Minibinder replacements against Acropora galectin-3-binding protein B

The target is galectin-3-binding protein B from Acropora.

Target sequence: MSLFIVTVRLAGINDTNVNYTGRVEVLHKGKWGKICRDGWDMNDVKVVCTQLGFKSALAEFVGIDIKDENVSIVISKVDCRGTESAWESCSRTDGHDNCVDDTGAQAMCEPSKLAIEIS

Starting binder sequence: NDKFRKSLEEASKLIDERIKEDKEAGDEEILRLLADLQLILARYQPPDKRKKNFGKARAVFEKQGNEEMLKKVDKYEEEAKKQ

Folding the sequences together gives this model.
């Protein structure tokens, strides 16, 4: 079944088909969606990568994501300190916002054997 | 944009450092994954850096005898020629 409550995932960009890099999607009020990329930085990526069990955060950008199939922005203005154990503990604004870059927040995480095998 | 390029440069530098460290430790699977990330990032870099980083990733895969990943490098290099 599931390991723990899964509320964040990385959706592959450009058919990479790996779980340690991609567009950040979060489960918010029962719906998977994107995080607005405005203000997204490495502190946010660190929290996401840690929550997913990866070794470290490498980048807040992975590639140009032109495939935006029916995935909406559900969270905006995520502003993590970088020490939180989960994105849900970071300050943020629910869905509705004036998001300028709606391609979505991205993360590149440093892979680890454990996180790769259980993901 | 400039934020994007700066992020790519910082990530590329960190991955280079991790690969250097991991070659001494000898973990071939982690080295392969790091080289794959290096390859993924290189696609979005300027031509001179892209060529250099494709070469670095290729060297890792050649030493490992990893034919599947070598074909991936060939694919990405061919994509770059069409740009």
């Amino acid at each position: 079944m599931s390991l723990f409550i899964v509320t964040v995932r990385l959706a592959g960009i450009n058919d990479t088909n790996v779980n340690y890099t991609g567009r950040v999607e979060v489960l918010h009020k029962g719906k998977w969606g994107k995080i607005c990329r405005d203000g997204w930085d490495m502190n946010d990526v660190k929290v996401v990568c840690t929550q997913l069990g990866f070794k470290s955060a490498l980048a807040e950008f992975v590639g140009i994501d032109i495939k935006d199939e029916n995935v909406s922005i559900v969270i905006s203005k995520v502003d993590c300190r970088g020490t939180e154990s989960a994105w849900e503990s970071c300050s943020r604004t629910d869905g509705h916002d004036n998001c300028v870059d709606d391609t979505g927040a991205q993360a590149m995480c440093e892979p680890s054997k454990l996180a790769i095998e259980i993901s | 944009n400039d934020k994007f390029r700066k992020s790519l440069e910082e990530a590329s530098k960190l991955i280079d450092e991790r690969i250097k460290e991991d070659k001494e430790a000898g973990d071939e699977e982690i080295l392969r994954l790091l080289a794959d990330l290096q390859l993924i990032l290189a696609r979005y870099q300027p031509p001179d850096k892209r060529k250099k980083n494709f070469g670095k990733a290729r060297a890792v895969f050649e030493k490992q005898g990893n034919e599947e990943m070598l074909k991936k490098v060939d694919k990405y290099e061919e994509e770059a020629k069409k740009q």

Every structure and binding outcome here comes from computation, and none has been measured.

The first mutant changes the binder from A to E at position 11 and D to P at position 27. In the starting design, the initial reference, A11 on helix 1 grazes target L58 and A59, and loop residue D27 forms a salt bridge with target K113. Predicted binding is greatly diminished. No reliable pose emerges, so contacts cannot explain the loss. Glutamate may crowd a nonpolar spot, or proline may distort the loop.

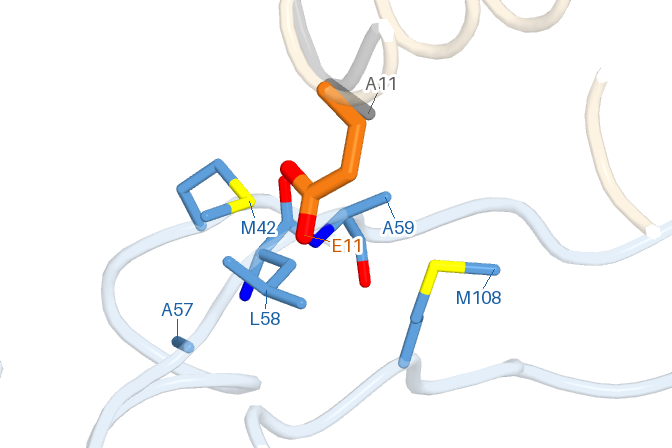
A to E at position 11, overlaid on the earlier pose, with the old side chain gray, the new one orange, and target residues including L58, A59 and M108 blue. Here and below, any dashes link polar atoms that lie close in one sampled model; a bond that most other predictions lack is treated as absent in the text.

The next replacement is D to Y at position 22, where the helix 1 aspartate has no lasting target contact. Modelled binding improves greatly. The tyrosine hydrogen bonds to target K55 and E110, probably because it reaches farther and its neutral hydroxyl suits partners of either charge. This mutant becomes the reference.

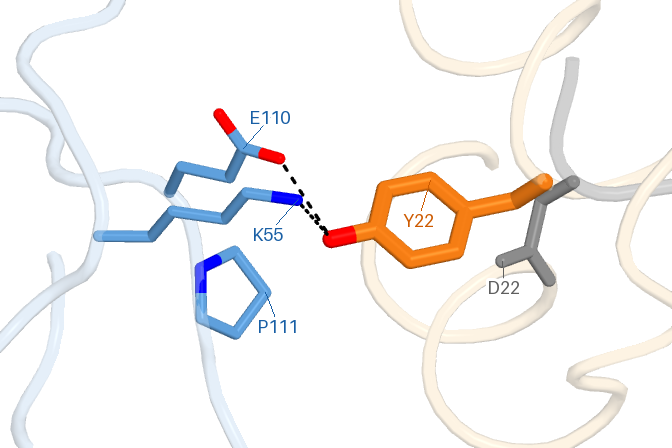
D to Y at position 22, with target K55, E110 and P111.

On helix 2, I to V at position 30 shortens a side chain resting against target S112 and K113. The model expects binding to fall. Valine only brushes these residues and target P111, which suggests that it gives up useful contact and offers little in return.

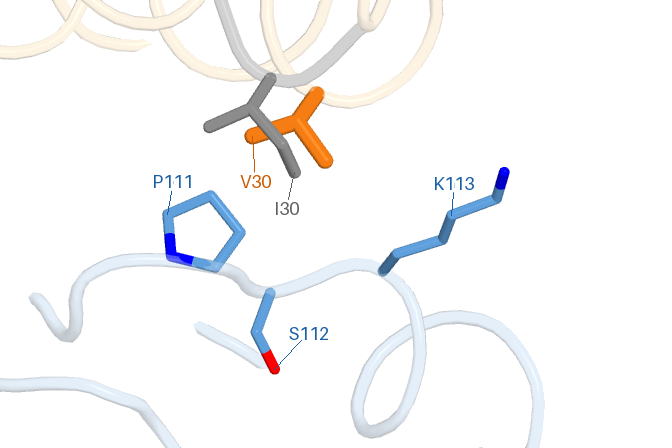
I to V at position 30, with target P111, S112 and K113.

R to K at position 43 replaces a helix 2 arginine that just reaches target N14. The prediction is a worse binder. Lysine finds no stable partner, and binder A11 loses contact with target A59. Positive charge alone seems insufficient, and arginine's reach or broad hydrogen-bonding group may matter.

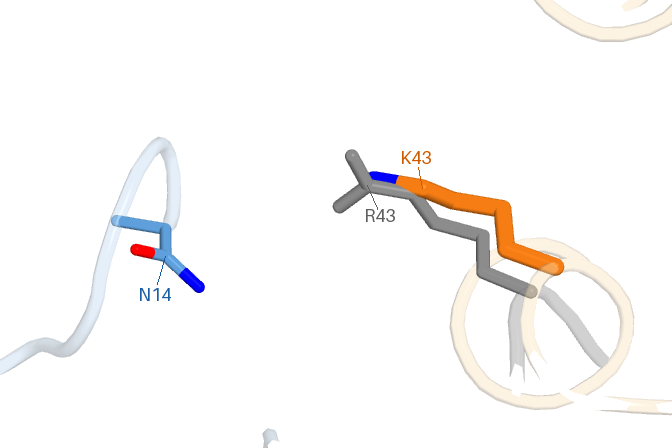
R to K at position 43, with target N14.

Here I to V at position 15 and I to E at position 40 are examined together. Binder I15 lightly contacts target L58 and M108, and I40 lies against target T16. Computed binding is sharply diminished. In a shifted pose, V15 meets M108, E40 only skims target I13, N14, T16 and V18, and binder R18 stops packing against target E110. An unpaired charge on this partly nonpolar surface may be costly, though either replacement could be responsible.

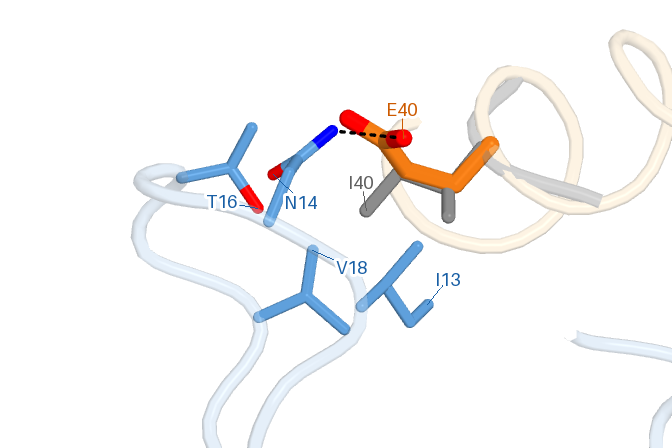
I to E at position 40, with the old binder overlaid on the new pose beside target I13, N14, T16 and V18.

L to E at position 14 replaces a helix 1 leucine that leans on target L58. Predicted binding worsens. Glutamate hardly reaches L58, so the likely cost is the lost hydrophobic contact between the leucines.

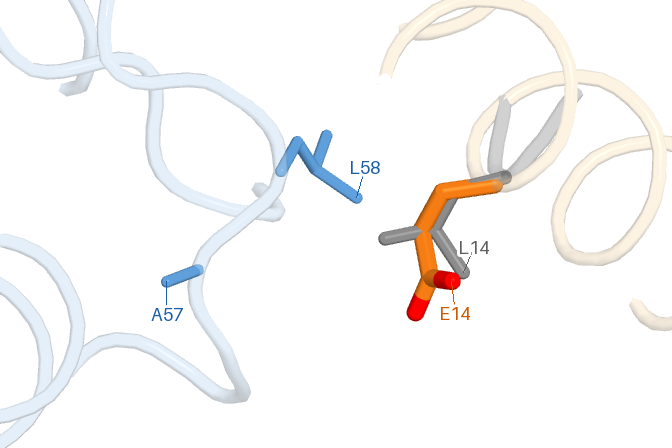
L to E at position 14, with target A57 and L58.

L to Y at position 41 enlarges a helix 2 residue seated against target F61 and M108. Binding is expected to fall. Tyrosine keeps these partners, reaches target I13 and I64, and hydrogen bonds to target T21. However, binder S7 loses its hydrogen bond to target E60, and binder A11 and Y44 come away from target A59 and G63. The ring may win its contacts by displacing others.

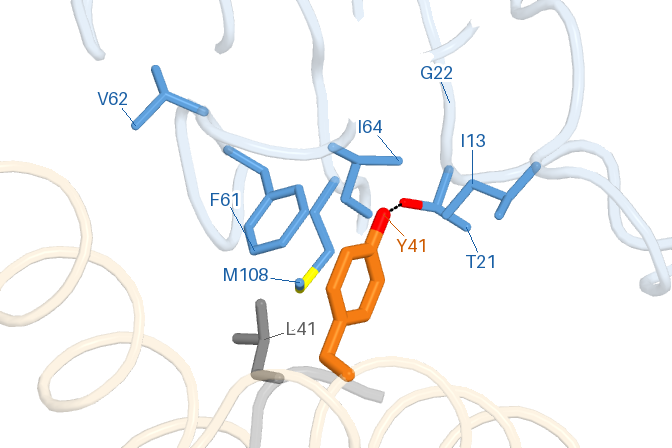
L to Y at position 41, with target I13, T21, F61, I64 and M108.

The next mutant combines F to M at position 4 with Y to N at position 44. Both old residues contact target F61, and Y44 also lies over target G63 and I64, hydrogen bonding to target N14 and the I64 backbone. The model marks this as a better binder, and it becomes the reference. Both new residues retain F61, and N44 hydrogen bonds to the target V62 backbone. Less bulky side chains may settle more easily around F61, but neither replacement can be credited alone.

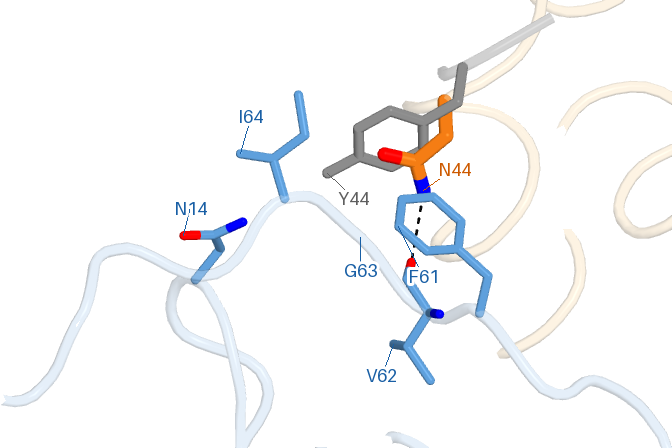
Y to N at position 44, with target N14 and F61 through I64.

Here L to K at position 14 is examined, again replacing the leucine beside target L58. Predicted binding is diminished. Lysine keeps L58 and hydrogen bonds to target S56, but binder Y22 loses its bonds to target K55 and E110, and binder R18 sits near the similarly charged K55. Since both charges fare worse, this site probably prefers a nonpolar residue.

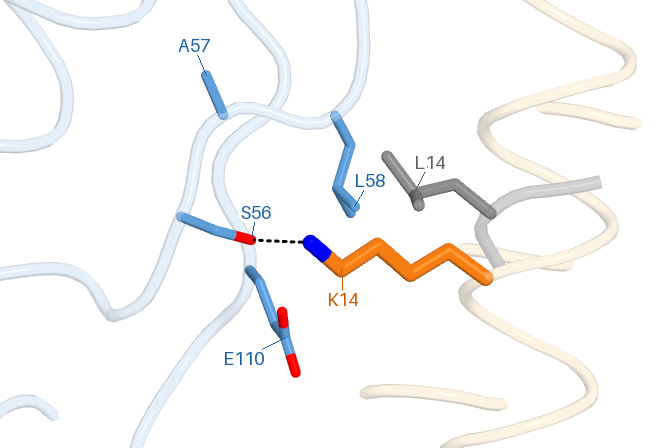
L to K at position 14, with target S56, L58 and E110.

I to Q at position 40 puts an amide where isoleucine meets target T16. Modelled binding worsens. Glutamine still rests against T16, so the contacts do not explain the result. A preference for a branched hydrophobic side chain would fit both this and the earlier glutamate mutant.

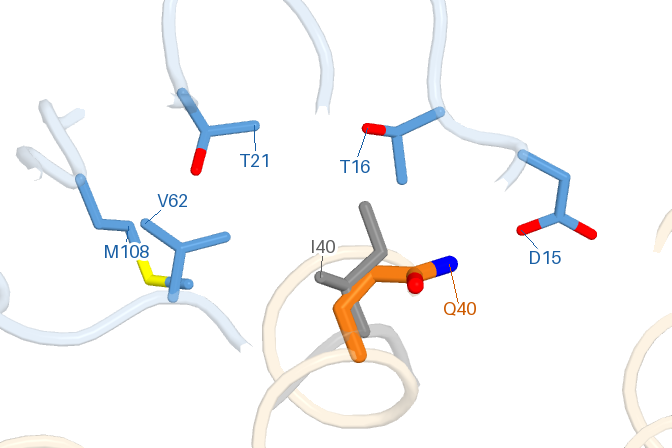
I to Q at position 40, with target D15, T16, T21, V62 and M108.

L to F at position 14 comes with N to R at position 44. Binder L14 contacts target L58, while N44 engages target F61 and the V62 backbone. The model expects binding to fall steeply. It cannot place the binder with confidence, and although either larger side chain might crowd the interface, the cause is unresolved.

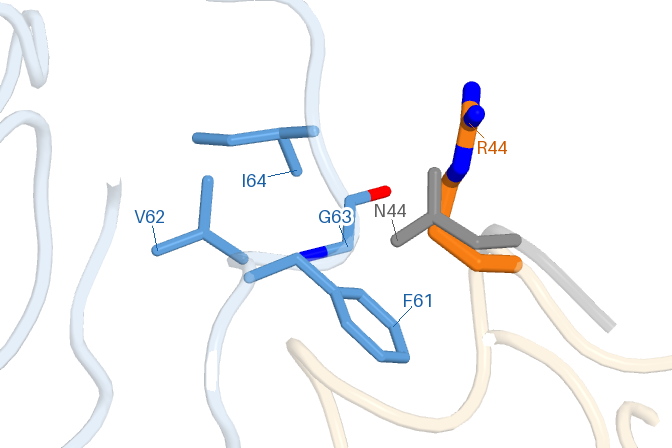
N to R at position 44, with target F61 through I64.

I to V at position 15 now appears alone, trimming a residue in light contact with target L58 and M108. The computed result is a worse binder. Valine grazes only L58, binder Y22 loses its bond to target E110, and binder I40 leaves target T16. Isoleucine may help position the helices despite its modest direct contact.

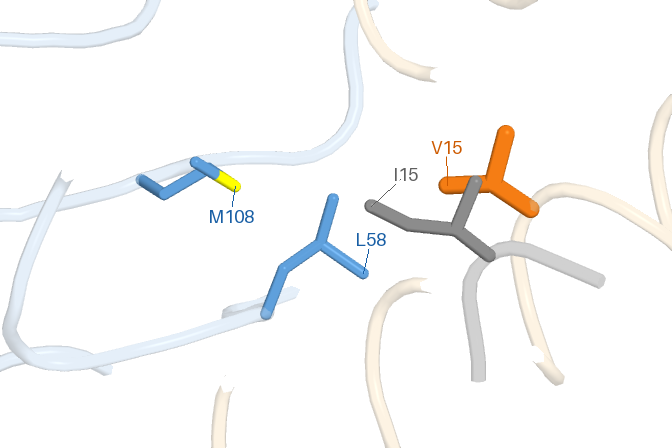
I to V at position 15, with target L58 and M108.

Here Y to A at position 22 and I to E at position 30 are examined. Binder Y22 hydrogen bonds to target K55 and E110, and I30 sits against target S112 and K113. Predicted binding is diminished. Alanine has no persistent contact, while E30 forms a salt bridge with K55 but lies close to the negative E110. That mixed interaction apparently does not make up for the lost contacts.

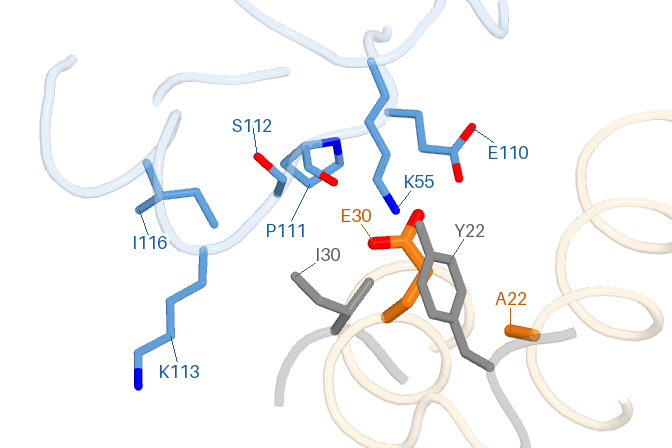
I to E at position 30 and Y to A at position 22, with target K55, E110, S112 and K113.

R to L at position 43 is paired with N to F at position 44. In this reference, R43 forms a salt bridge with target D15 and hydrogen bonds to the target N14 backbone, while N44 touches target F61 and bonds to the V62 backbone. Modelled binding worsens greatly. Leucine finds no regular partner, and phenylalanine covers target F61, V62 and G63 without the hydrogen bond. Nonpolar surface seems a poor substitute for these polar interactions.

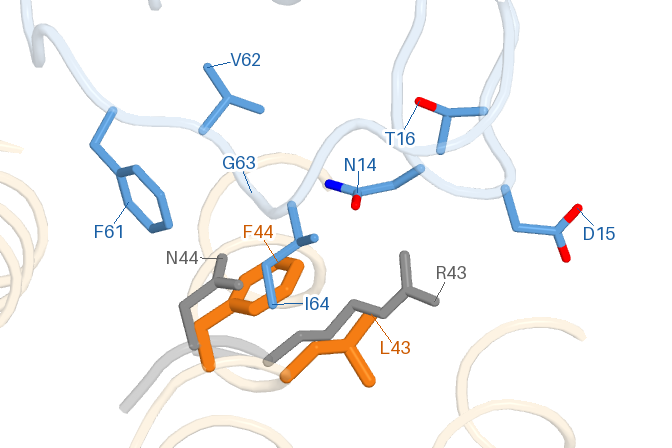
N to F at position 44 and R to L at position 43, with target N14, D15 and F61 through I64.

I to A at position 30 accompanies N to Y at position 44. The isoleucine contacts target S112 and K113, and the asparagine contacts target F61 and V62. Binding is expected to fall. A30 loses touch with the target, while the restored tyrosine bonds to target N14 and lies over V62 and G63. The loss could reflect a gap at position 30, bulk at position 44, or both.

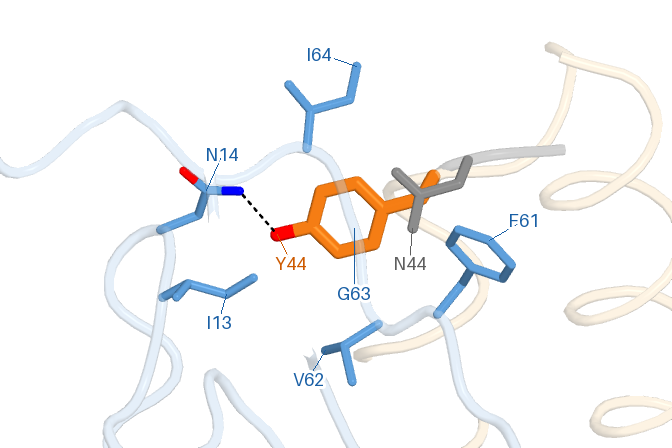
N to Y at position 44, with target N14 and F61 through I64.

I to E at position 30 is next made alone, replacing the isoleucine against target S112 and K113. The prediction is a roughly neutral change, and the reference stays. Glutamate only brushes target P111 and S112, while binder D36 gains a hydrogen bond to target Y20 and binder I40 meets target T21. These gains may offset lost contacts, including the salt bridge from binder K75 to target D15. The result points to removal of Y22 as the likely cost when the two replacements came together.

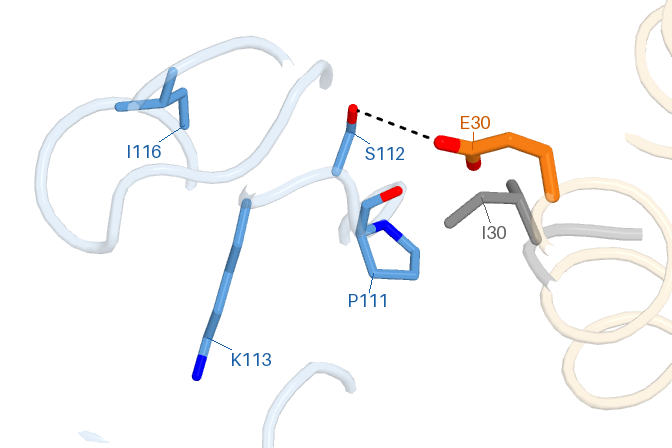
I to E at position 30, with target P111, S112, K113 and I116.

Here D to N at position 36 is examined, on helix 2, where aspartate makes faint contact with target V18 and Y20. Predicted binding is enhanced, and the mutant becomes the reference. Asparagine hydrogen bonds to target D15 and Y20, and binder L33 gains contact with target T16. The likely reason is that a similarly sized amide can donate a hydrogen bond to D15, which a carboxylate would repel.

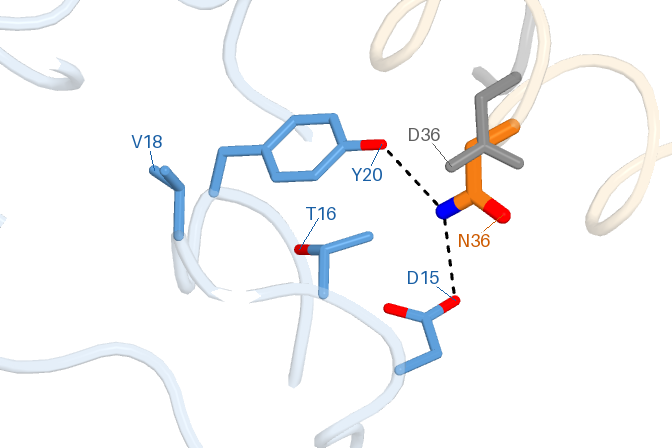
D to N at position 36, with target D15, T16, V18 and Y20.

M to Y at position 4 is combined with I to A at position 30. Binder M4 rests on target F61, and I30 on target S112. Computed binding worsens. The pose moves, with Y4 contacting target E60 and F61 and hydrogen bonding to target R37. A30 has no stable contact, and binder L33 leaves target T16 and V18. Losses along helix 2 may outweigh the gains on helix 1.

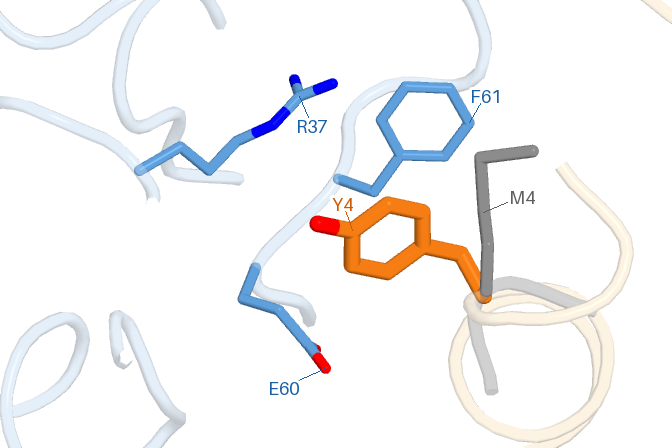
M to Y at position 4, with target R37, E60 and F61.

L to Y at position 33 comes with N to Q at position 36. Binder L33 nestles among target T16, V18, Y20, P111 and I116, and N36 bonds to target D15 and Y20. The model expects binding to fall. Y33 keeps the backbone hydrogen bond to Y20 but loses T16 and V18, Q36 lacks the asparagine's hydrogen bonds, and binder Y22 releases target E110. One or both side chains may be too long for this site.

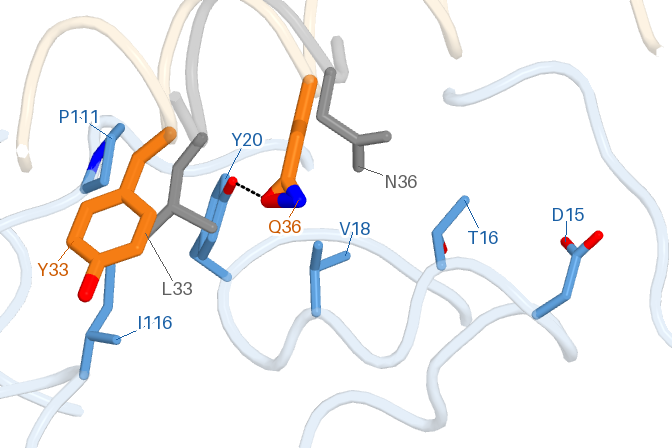
L to Y at position 33 and N to Q at position 36, with target D15, T16, V18, Y20, P111 and I116.

The best design carries F to M at position 4, D to Y at position 22, D to N at position 36 and Y to N at position 44. It is predicted to bind far better than the start, with a confidently modelled interface.

Final binder sequence: NDKMRKSLEEASKLIDERIKEYKEAGDEEILRLLANLQLILARNQPPDKRKKNFGKARAVFEKQGNEEMLKKVDKYEEEAKKQ

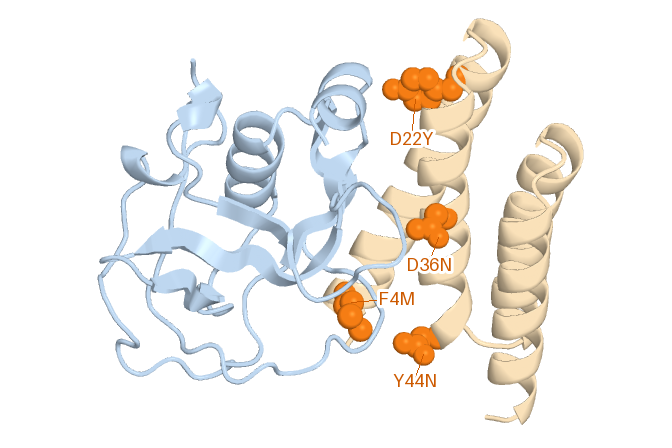
The final complex, with the target pale blue, the binder pale orange, and side chains that differ from the start as orange spheres.

The predictions favor a hydrophobic face spread over two binder helices. On helix 1, M4 and L8 meet target F61, and L14 and I15 meet target L58. On helix 2, L33 and L37 surround target Y20, L34 meets target P111, and I40 meets target I64. Around this face they favor well-placed polar groups: binder R18 paired with target E110, a tyrosine at position 22 reaching target K55 and E110, and an asparagine at position 36 bonding to target D15 and Y20. An asparagine at position 44, bonding to the target backbone at G63, is favored in combination with M4.

The predictions disfavor charge at binder position 14, a polar residue at 40, valine at 15 or 30, tyrosine at 41, and lysine in place of R43, although position 30 tolerates glutamate. Larger residues at 33, 36 and 44 also look unfavorable, on the evidence of paired replacements only. New contacts at one position are best weighed against those they displace elsewhere.